The target is mannose-6-phosphate isomerase, a cupin superfamily protein from Zetaproteobacteria.

Target sequence: MKIIETERVEPEGLSHDPNIMKRILFHEGELPGSVRFSHALFKPGQRASAHLHEDLHEIFYILVGSGTIVINGERHGIKGGSCIRIDPGEEHELINSGQEDLAVIYFGLEG

Starting minibinder sequence: SLSPTDAEFRRIFPSPRDLLEAMARAAERAAEAFRSDKDGDSPEGQALIRKLARLAEYFREQARRLS

Backbone model:
């Protein structure tokens, strides 16, 4: 069993966007069928650079806030409670286009 | 160096129990999306649905242990 207090996990910057703080909650191998499970906090105007994964589905779940996710160049509004499935090969970019903090959890699925 | 109110802080950093429940909901909604999709009928889609269901059960069990 592992108990996660998110605010006590040491934050680290995203690899391509180091000013966006993430916290890895479960590392690879700790969850059945998931690669990694993370919390990220986007301040207003922050964006994660577009990227893709060839062999993973990626799931984003919005905890609080609002923003935009761009998937293969198409913009979609997101808000607290939104759940987004990114299929393998879909380029995506997450943007806090709102005025408040955007908090998300996200994870990959093998397979 | 942030000074949020208790309510604002809890919205941004939910309790471990609330976070685990949100993770379970995320896994369940992802499973629903696969079931509704044509690809959900394939062996690969069914395997992903089972993984998501197992993940949701794991998170709910962990959340119950924090009662």
């Amino acid at each position: 069993m592992k108990i996660i207090e998110t605010e006590r996990v040491e934050p680290e910057g995203l690899s391509h966007d180091p000013n966006i703080m993430k916290r890895i909650l479960f590392h690879e191998g700790e969850l059945p069928g998931s690669v990694r499970f993370s919390h990220a906090l986007f301040k207003p105007g922050q964006r994660a650079s577009a990227h893709l994964h060839e062999d993973l589905h990626e799931i984003f779940y919005i905890l609080v806030g609002s923003g935009t996710i761009v998937i293969n160049g198409e913009r979609h509004g997101i808000k607290g409670g939104s759940c987004i499935r990114i299929d393998p090969g879909e380029e995506h970019e997450l943007i806090n286009s709102g005025q408040e903090d955007l908090a998300v959890i996200y994870f990959g699925l093998e397979g | 160096s942030l000074s949020p109110t208790d309510a604002e802080f809890r919205r941004i950093f939910p309790s471990p129990r609330d976070l685990l429940e949100a993770m379970a909901r995320a896994a369940e909604r992802a499973a629903e999306a696969f079931r509704s999709d044509k690809d959900g009928d394939s062996p690969e889609g069914q395997a992903l649905i089972r993984k998501l269901a197992r993940l949701a059960e794991y998170f709910r069990e962990q959340a119950r242990r924090l009662s």

All structures and binding outcomes described here are computed predictions, and none comes from an assay.

The first candidate carries A33V, and its predicted grip on the target tightens greatly relative to the starting design. Ala33, in the binder's second helix, only grazes target Arg85, whereas valine rests against both Cys83 and Arg85. Its extra methyl groups probably fill space that alanine leaves empty. Elsewhere, binder Arg25, Phe34 and Leu55 gain contacts with target Tyr61, Leu109 and Val35, respectively. This candidate becomes the template, the best design so far, on which further substitutions are made.

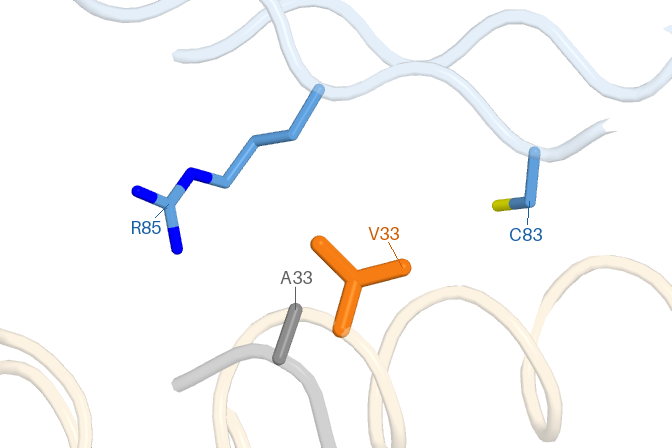
A33V is shown beside target Cys83 and Arg85, with the old side chain in gray, the new one in orange and target residues in blue. Here and below, any dashes link polar atoms that lie close in one sampled model; the text counts only contacts that most of the models share.

For I12V, the predicted result is a loss of binding relative to the template. Ile12, in the binder's first helix, lies against target Leu63 and Val64. Valine is one carbon shorter and only brushes His39, Leu41, Val64 and Ala103, which suggests that the reach of isoleucine matters in this pose. Ile12 stays.

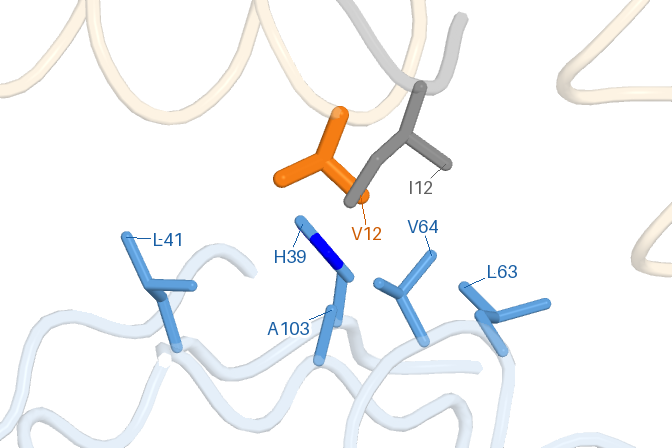
I12V is shown with target His39, Leu41, Leu63, Val64 and Ala103.

With D6W, the binder is predicted to grip the target less well. Asp6, also in the first helix, forms a salt bridge with target Arg23. Tryptophan lies across Thr6, Glu7 and Arg23, but this broader contact apparently does not make up for the lost polar interaction. The substitution is dropped.

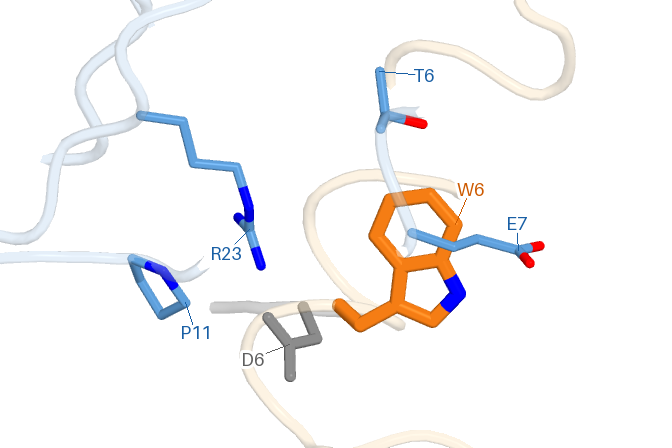
D6W is shown with target Thr6, Glu7, Pro11 and Arg23.

Per the model, binding after L55N moves neither up nor down. Leu55, in the binder's third helix, makes nonpolar contact with target Leu31, Pro32 and Val35. Asparagine instead hydrogen bonds to Ser34 and the backbone of Pro32, and the exchange seems roughly even. Binder Arg11 also gains a salt bridge with target Asp101, while binder Ile12 loses contact with Val64. The template is unchanged.

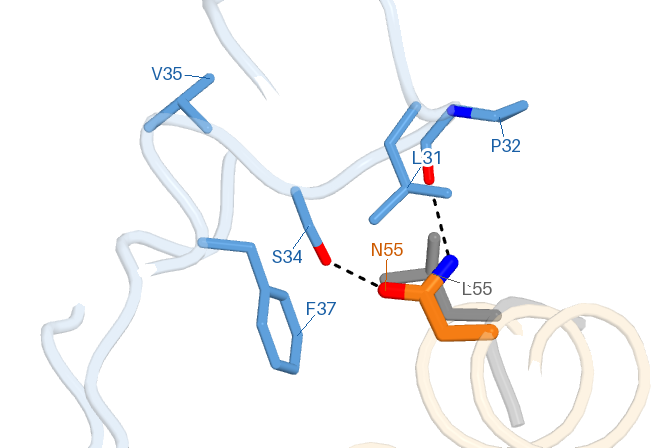
L55N is shown with target Leu31, Pro32, Ser34, Val35 and Phe37.

The predicted grip of the L52M candidate loosens. Leu52, in the third helix, sits against target Phe107 and Leu109, and methionine keeps only the Leu109 contact. Branched leucine probably fits this hydrophobic patch better than a slender, flexible chain. An unfavorable approach of binder Asp39 to target Asp87 disappears, but this does not offset the loss, and Leu52 is retained.

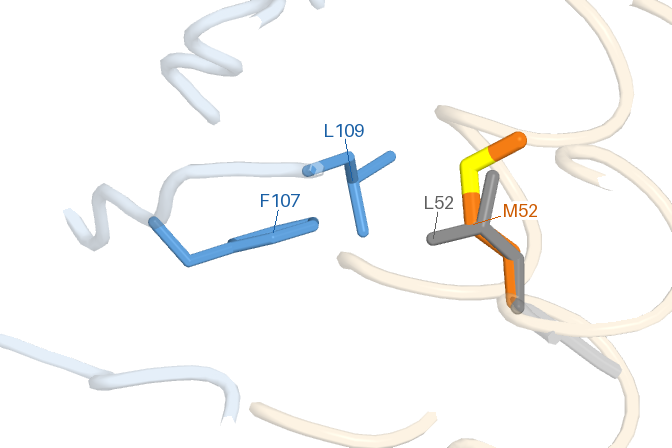
L52M is shown with target Phe107 and Leu109.

For P4F, L19Y and A30V together, the computed result is a large loss of binding. In the template, Pro4 lies in a loop without lasting target contact, while Leu19 and Ala30, both in the second helix, meet target Ile4 and Leu25, and target Ile59, respectively. The candidate cannot be placed reliably on the target. Larger side chains at the two contact positions may crowd the interface, but no single substitution can be blamed, and none is kept.

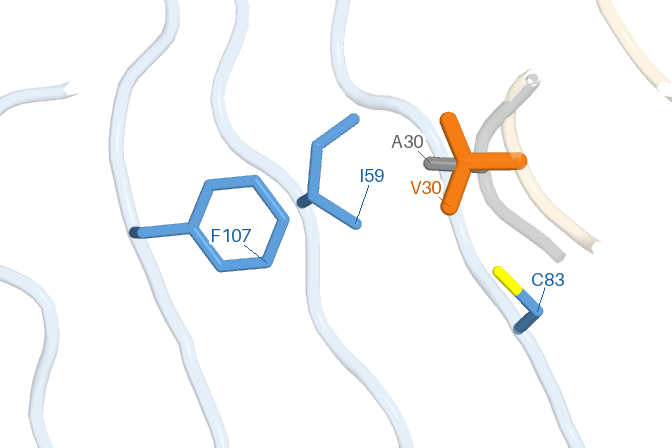
A30V is shown with target Ile59, Cys83 and Phe107.

With F34M, the binder is predicted to grip the target far worse. Phe34, near the end of the second helix, nestles among target His57, Arg85 and Leu109. With methionine there, the model finds no dependable binding arrangement. Methionine is also hydrophobic, so the site likely needs the broad, rigid shape of the ring. Phe34 stays.

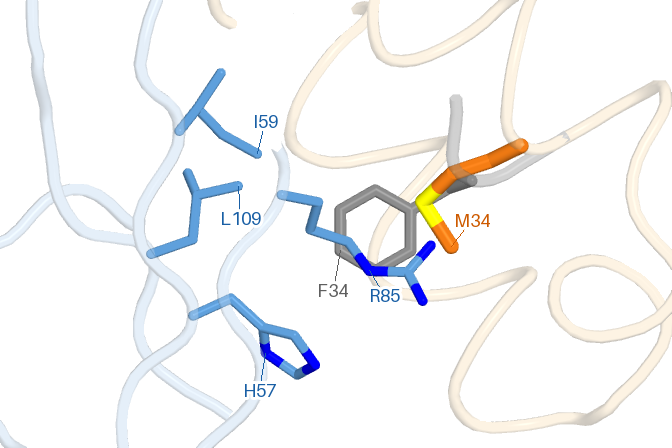
F34M is shown with target His57, Ile59, Arg85 and Leu109.

Modelled binding after A30Q moves sharply downward. Ala30 sits against target Ile59. Glutamine keeps that contact, reaches Cys83 and hydrogen bonds to Arg85, but the binder shifts, and its Thr5 and Glu8 lose contact with target Met21 and Leu41. The longer side chain appears to fit only by displacing the binder, and the substitution is rejected.

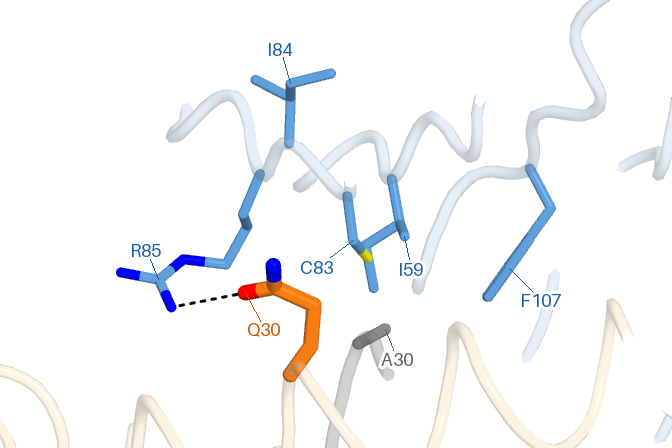
A30Q is shown with target Ile59, Cys83, Ile84, Arg85 and Phe107.

The next candidate combines F13M, L52A and L55D, and its predicted grip loosens greatly. In the template, Phe13, in the loop after the first helix, contacts target His39 and Leu63, while Leu52 and Leu55 cover the patches around target Phe107 and Pro32. No credible complex emerges for the candidate. Removing hydrophobic bulk at several sites and placing a charge near nonpolar residues are plausible causes, though they cannot be separated. The template stands.

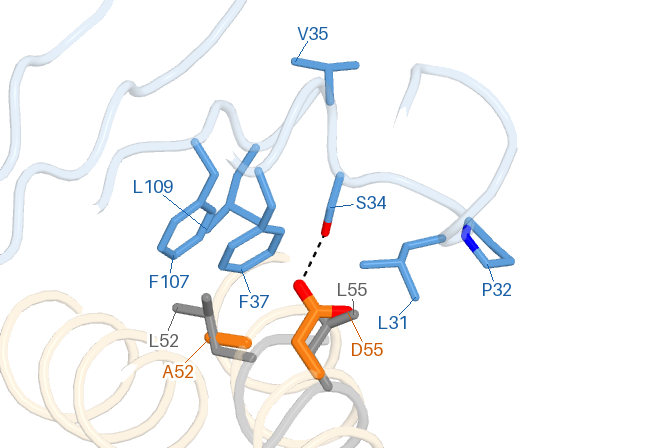
L55D and L52A are shown with target Leu31, Pro32, Ser34, Val35, Phe37, Phe107 and Leu109.

For D6N, E8V and R10E, all in the first helix, the predicted result is parity with the template. Asn6 replaces the salt bridge to target Arg23 with a hydrogen bond. Val8 keeps the contact with target Leu41 and removes a like-charge approach to Asp101, while Glu10 gives up the salt bridge that Arg10 makes with target Glu7. Binder Phe9 moves from target Thr6 and Arg23 toward Ala40, Leu41 and Ala103. Gains and losses may cancel, and the set is not carried forward.

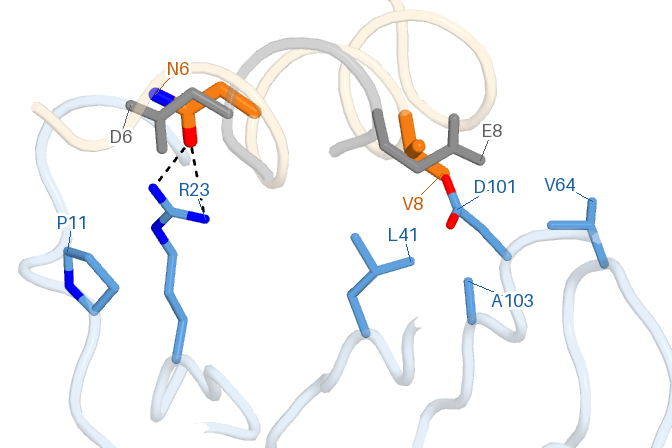
E8V and D6N are shown with target Pro11, Arg23, Leu41, Val64, Asp101 and Ala103.

With P4A, S15D and L66I, the binder is expected to grip the target less well. Loop positions 4 and 15 make no persistent target contact before or after. At the end of the third helix, Ile66 sits more fully against target Ile3 than leucine does. Binder Phe9 trades target Thr6 for Leu41, and binder Gln62 leaves Met1. These contacts do not clearly explain the loss, and the substitutions are discarded.

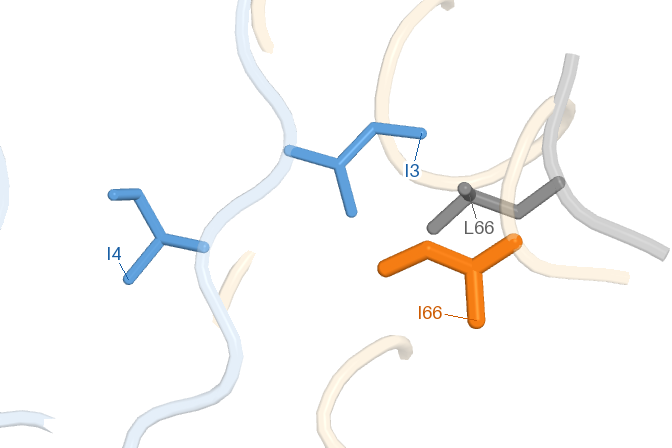
L66I is shown with target Ile3 and Ile4.

Per the model, binding after P16D, E44K and L55N moves upward. Pro16, at the start of the second helix, only skims target Ile4, whereas aspartate hydrogen bonds to the side chain and backbone of Thr6. In the third helix, Lys44 reaches target Gly111, where glutamate has no lasting contact, and Asn55 again bonds to Pro32 and Ser34. Binder Phe9 leaves target Thr6 and gains Met21, Lys22 and Ala40. Since L55N alone is neutral, the gain probably involves one or both of the other substitutions, but neither is isolated. All three enter the new template.

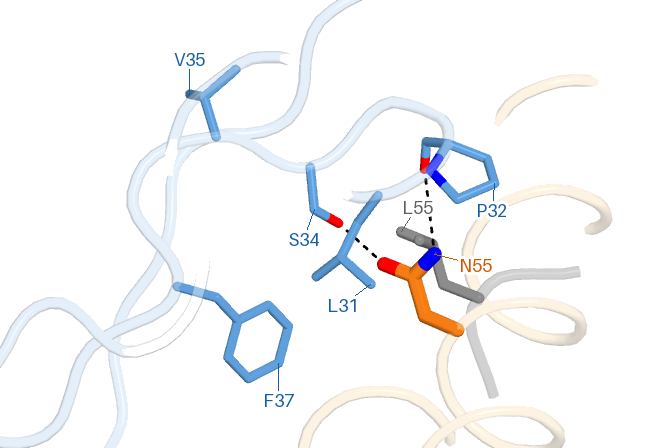
L55N is shown with target Leu31, Pro32, Ser34, Val35 and Phe37.

The predicted grip of the A27Y candidate loosens. Ala27, in the second helix, has no sustained target contact. Tyrosine reaches target Leu31, Phe37 and Phe107 and hydrogen bonds to Ser34, but binder Phe9 loses Met21, Lys22 and Ala40. Accommodating the ring may disturb the fit of the first helix, so Ala27 remains.

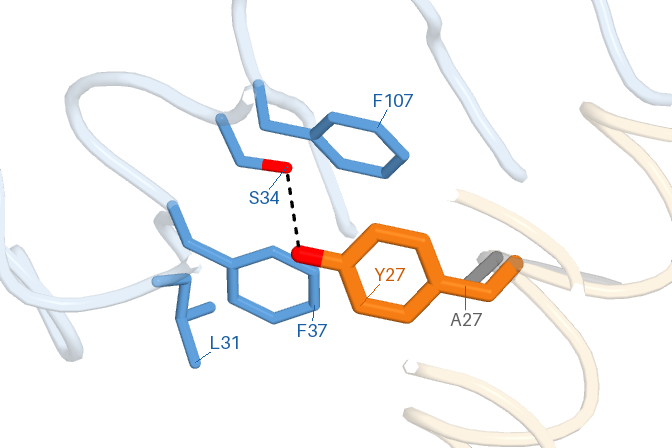
A27Y is shown with target Leu31, Ser34, Phe37 and Phe107.

For E8A, M23A and A27Y, the computed result is a loss of binding. Ala8 forfeits the salt bridge of Glu8 with target Lys43 and scarcely reaches Leu41. Met23, in the second helix, spans target Leu25, Phe26 and Phe37, while alanine retains only Phe37. Tyr27 makes much the same contacts as before, and binder Phe9 again loses target Met21 and Lys22. Shrinking nearby position 23 does not rescue the tyrosine in this combination, and the template is kept.

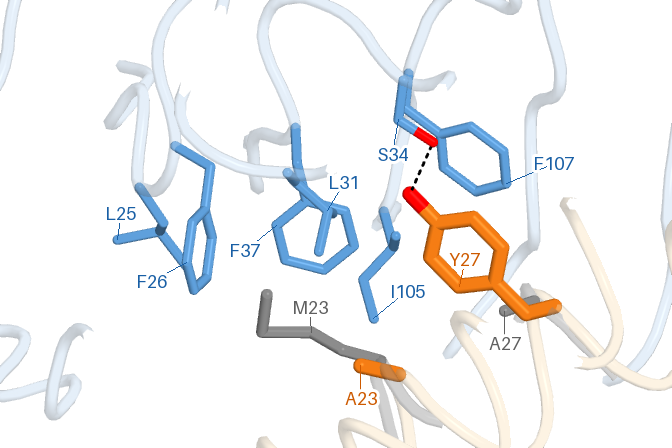
M23A and A27Y are shown with target Leu25, Phe26, Leu31, Ser34, Phe37, Ile105 and Phe107.

With I12V, now made on the current template, the binder is predicted to grip the target about the same. Both isoleucine and valine contact target Ala103, although binder Leu48 loses Leu109. Ile12 no longer rests on target Leu63 and Val64 in this template, which may be why shortening it costs less than before. The substitution is not adopted.

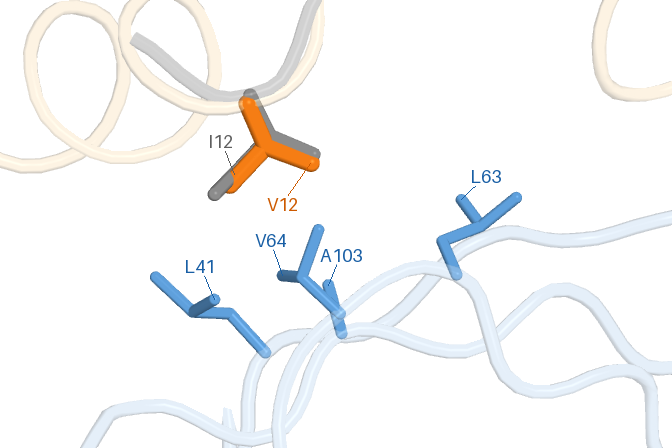
I12V is shown with target Leu41, Leu63, Val64 and Ala103.

Modelled binding after K51N moves neither up nor down. Lys51, in the third helix, lies against target Pro32 without forming a salt bridge. Asparagine keeps that contact and adds Gly33, while binder Leu48 loses target Leu109. The positive charge seems dispensable here, but with no gain the template keeps Lys51.

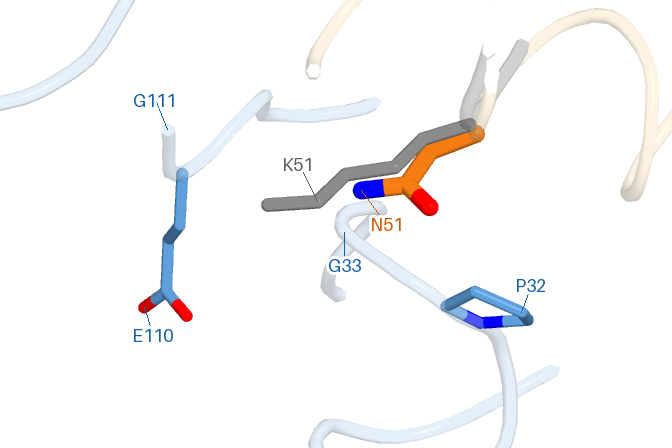
K51N is shown with target Pro32, Gly33, Glu110 and Gly111.

The predicted grip of the candidate carrying S1Y, F34D and F59V loosens greatly. In the template, the terminal Ser1 has no stable target contact, Phe34 sits among target His57, Arg85 and Leu109, and Phe59, in the third helix, meets target Phe26, Leu31 and Phe37. The model cannot settle on a complex for the candidate. This agrees with the result for F34M, although losing the ring at position 59 may also contribute. None of the substitutions is kept.

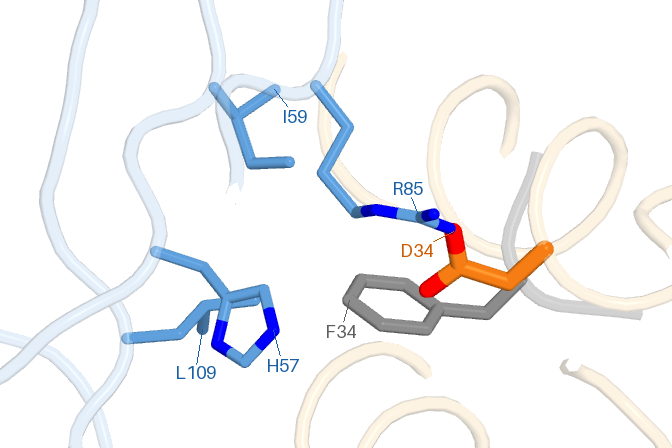
F34D is shown with target His57, Ile59, Arg85 and Leu109.

For L48I, the predicted result is parity with the template. Leu48, in the third helix, contacts target Leu109 and Gly111, whereas isoleucine only grazes His57 and Leu109. Binder Arg11 also comes near the like-charged target Lys43. Close packing at position 48 appears to matter little, and the template is unchanged.

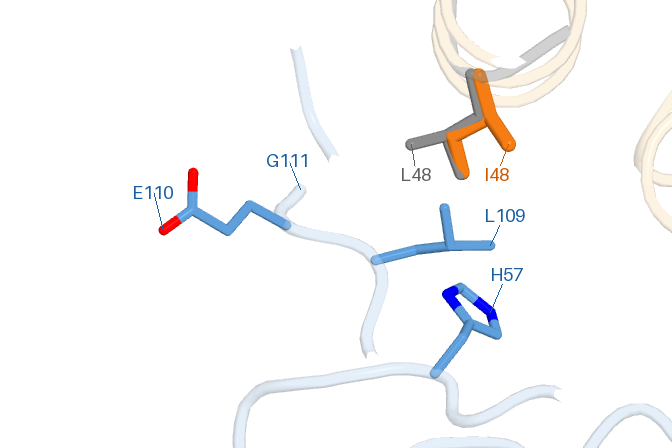
L48I is shown with target His57, Leu109, Glu110 and Gly111.

The best design overall carries P16D, A33V, E44K and L55N. It is predicted to bind far better than the starting design, and its interface is modelled with confidence.

Final sequence: SLSPTDAEFRRIFPSDRDLLEAMARAAERAAEVFRSDKDGDSPKGQALIRKLARNAEYFREQARRLS

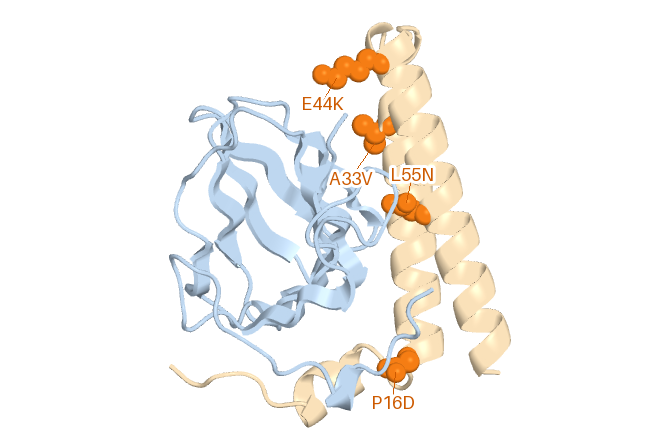
The final complex is shown with the target in pale blue, the binder in pale orange and the side chains that differ from the start as orange spheres.

The predictions favor a binder whose second helix fits closely against the target's strands, with small alanine at position 30 over target Ile59, valine at 33 against Cys83 and Arg85, and an aromatic ring at 34 among His57, Arg85 and Leu109. They also favor branched leucine at 52 against target Phe107 and Leu109. Binder Phe9, Phe13, Met23 and Phe59 supply further hydrophobic contact, though none is tested alone.

Around this core, the predictions favor polar partners for polar target groups: binder Asp6 for Arg23 and, as a set, Asp16 for Thr6, Lys44 near Gly111 and Asn55 for Ser34 and the Pro32 backbone. Positions 48, 51 and 55 tolerate the single substitutions tried, while tolerance at 12 depends on the template. The changes to avoid are added bulk at 6, 27 or 30 and replacement of Phe34 or Leu52, even with hydrophobic methionine. New contacts at one position do not improve predicted binding when they come at the expense of the fit elsewhere.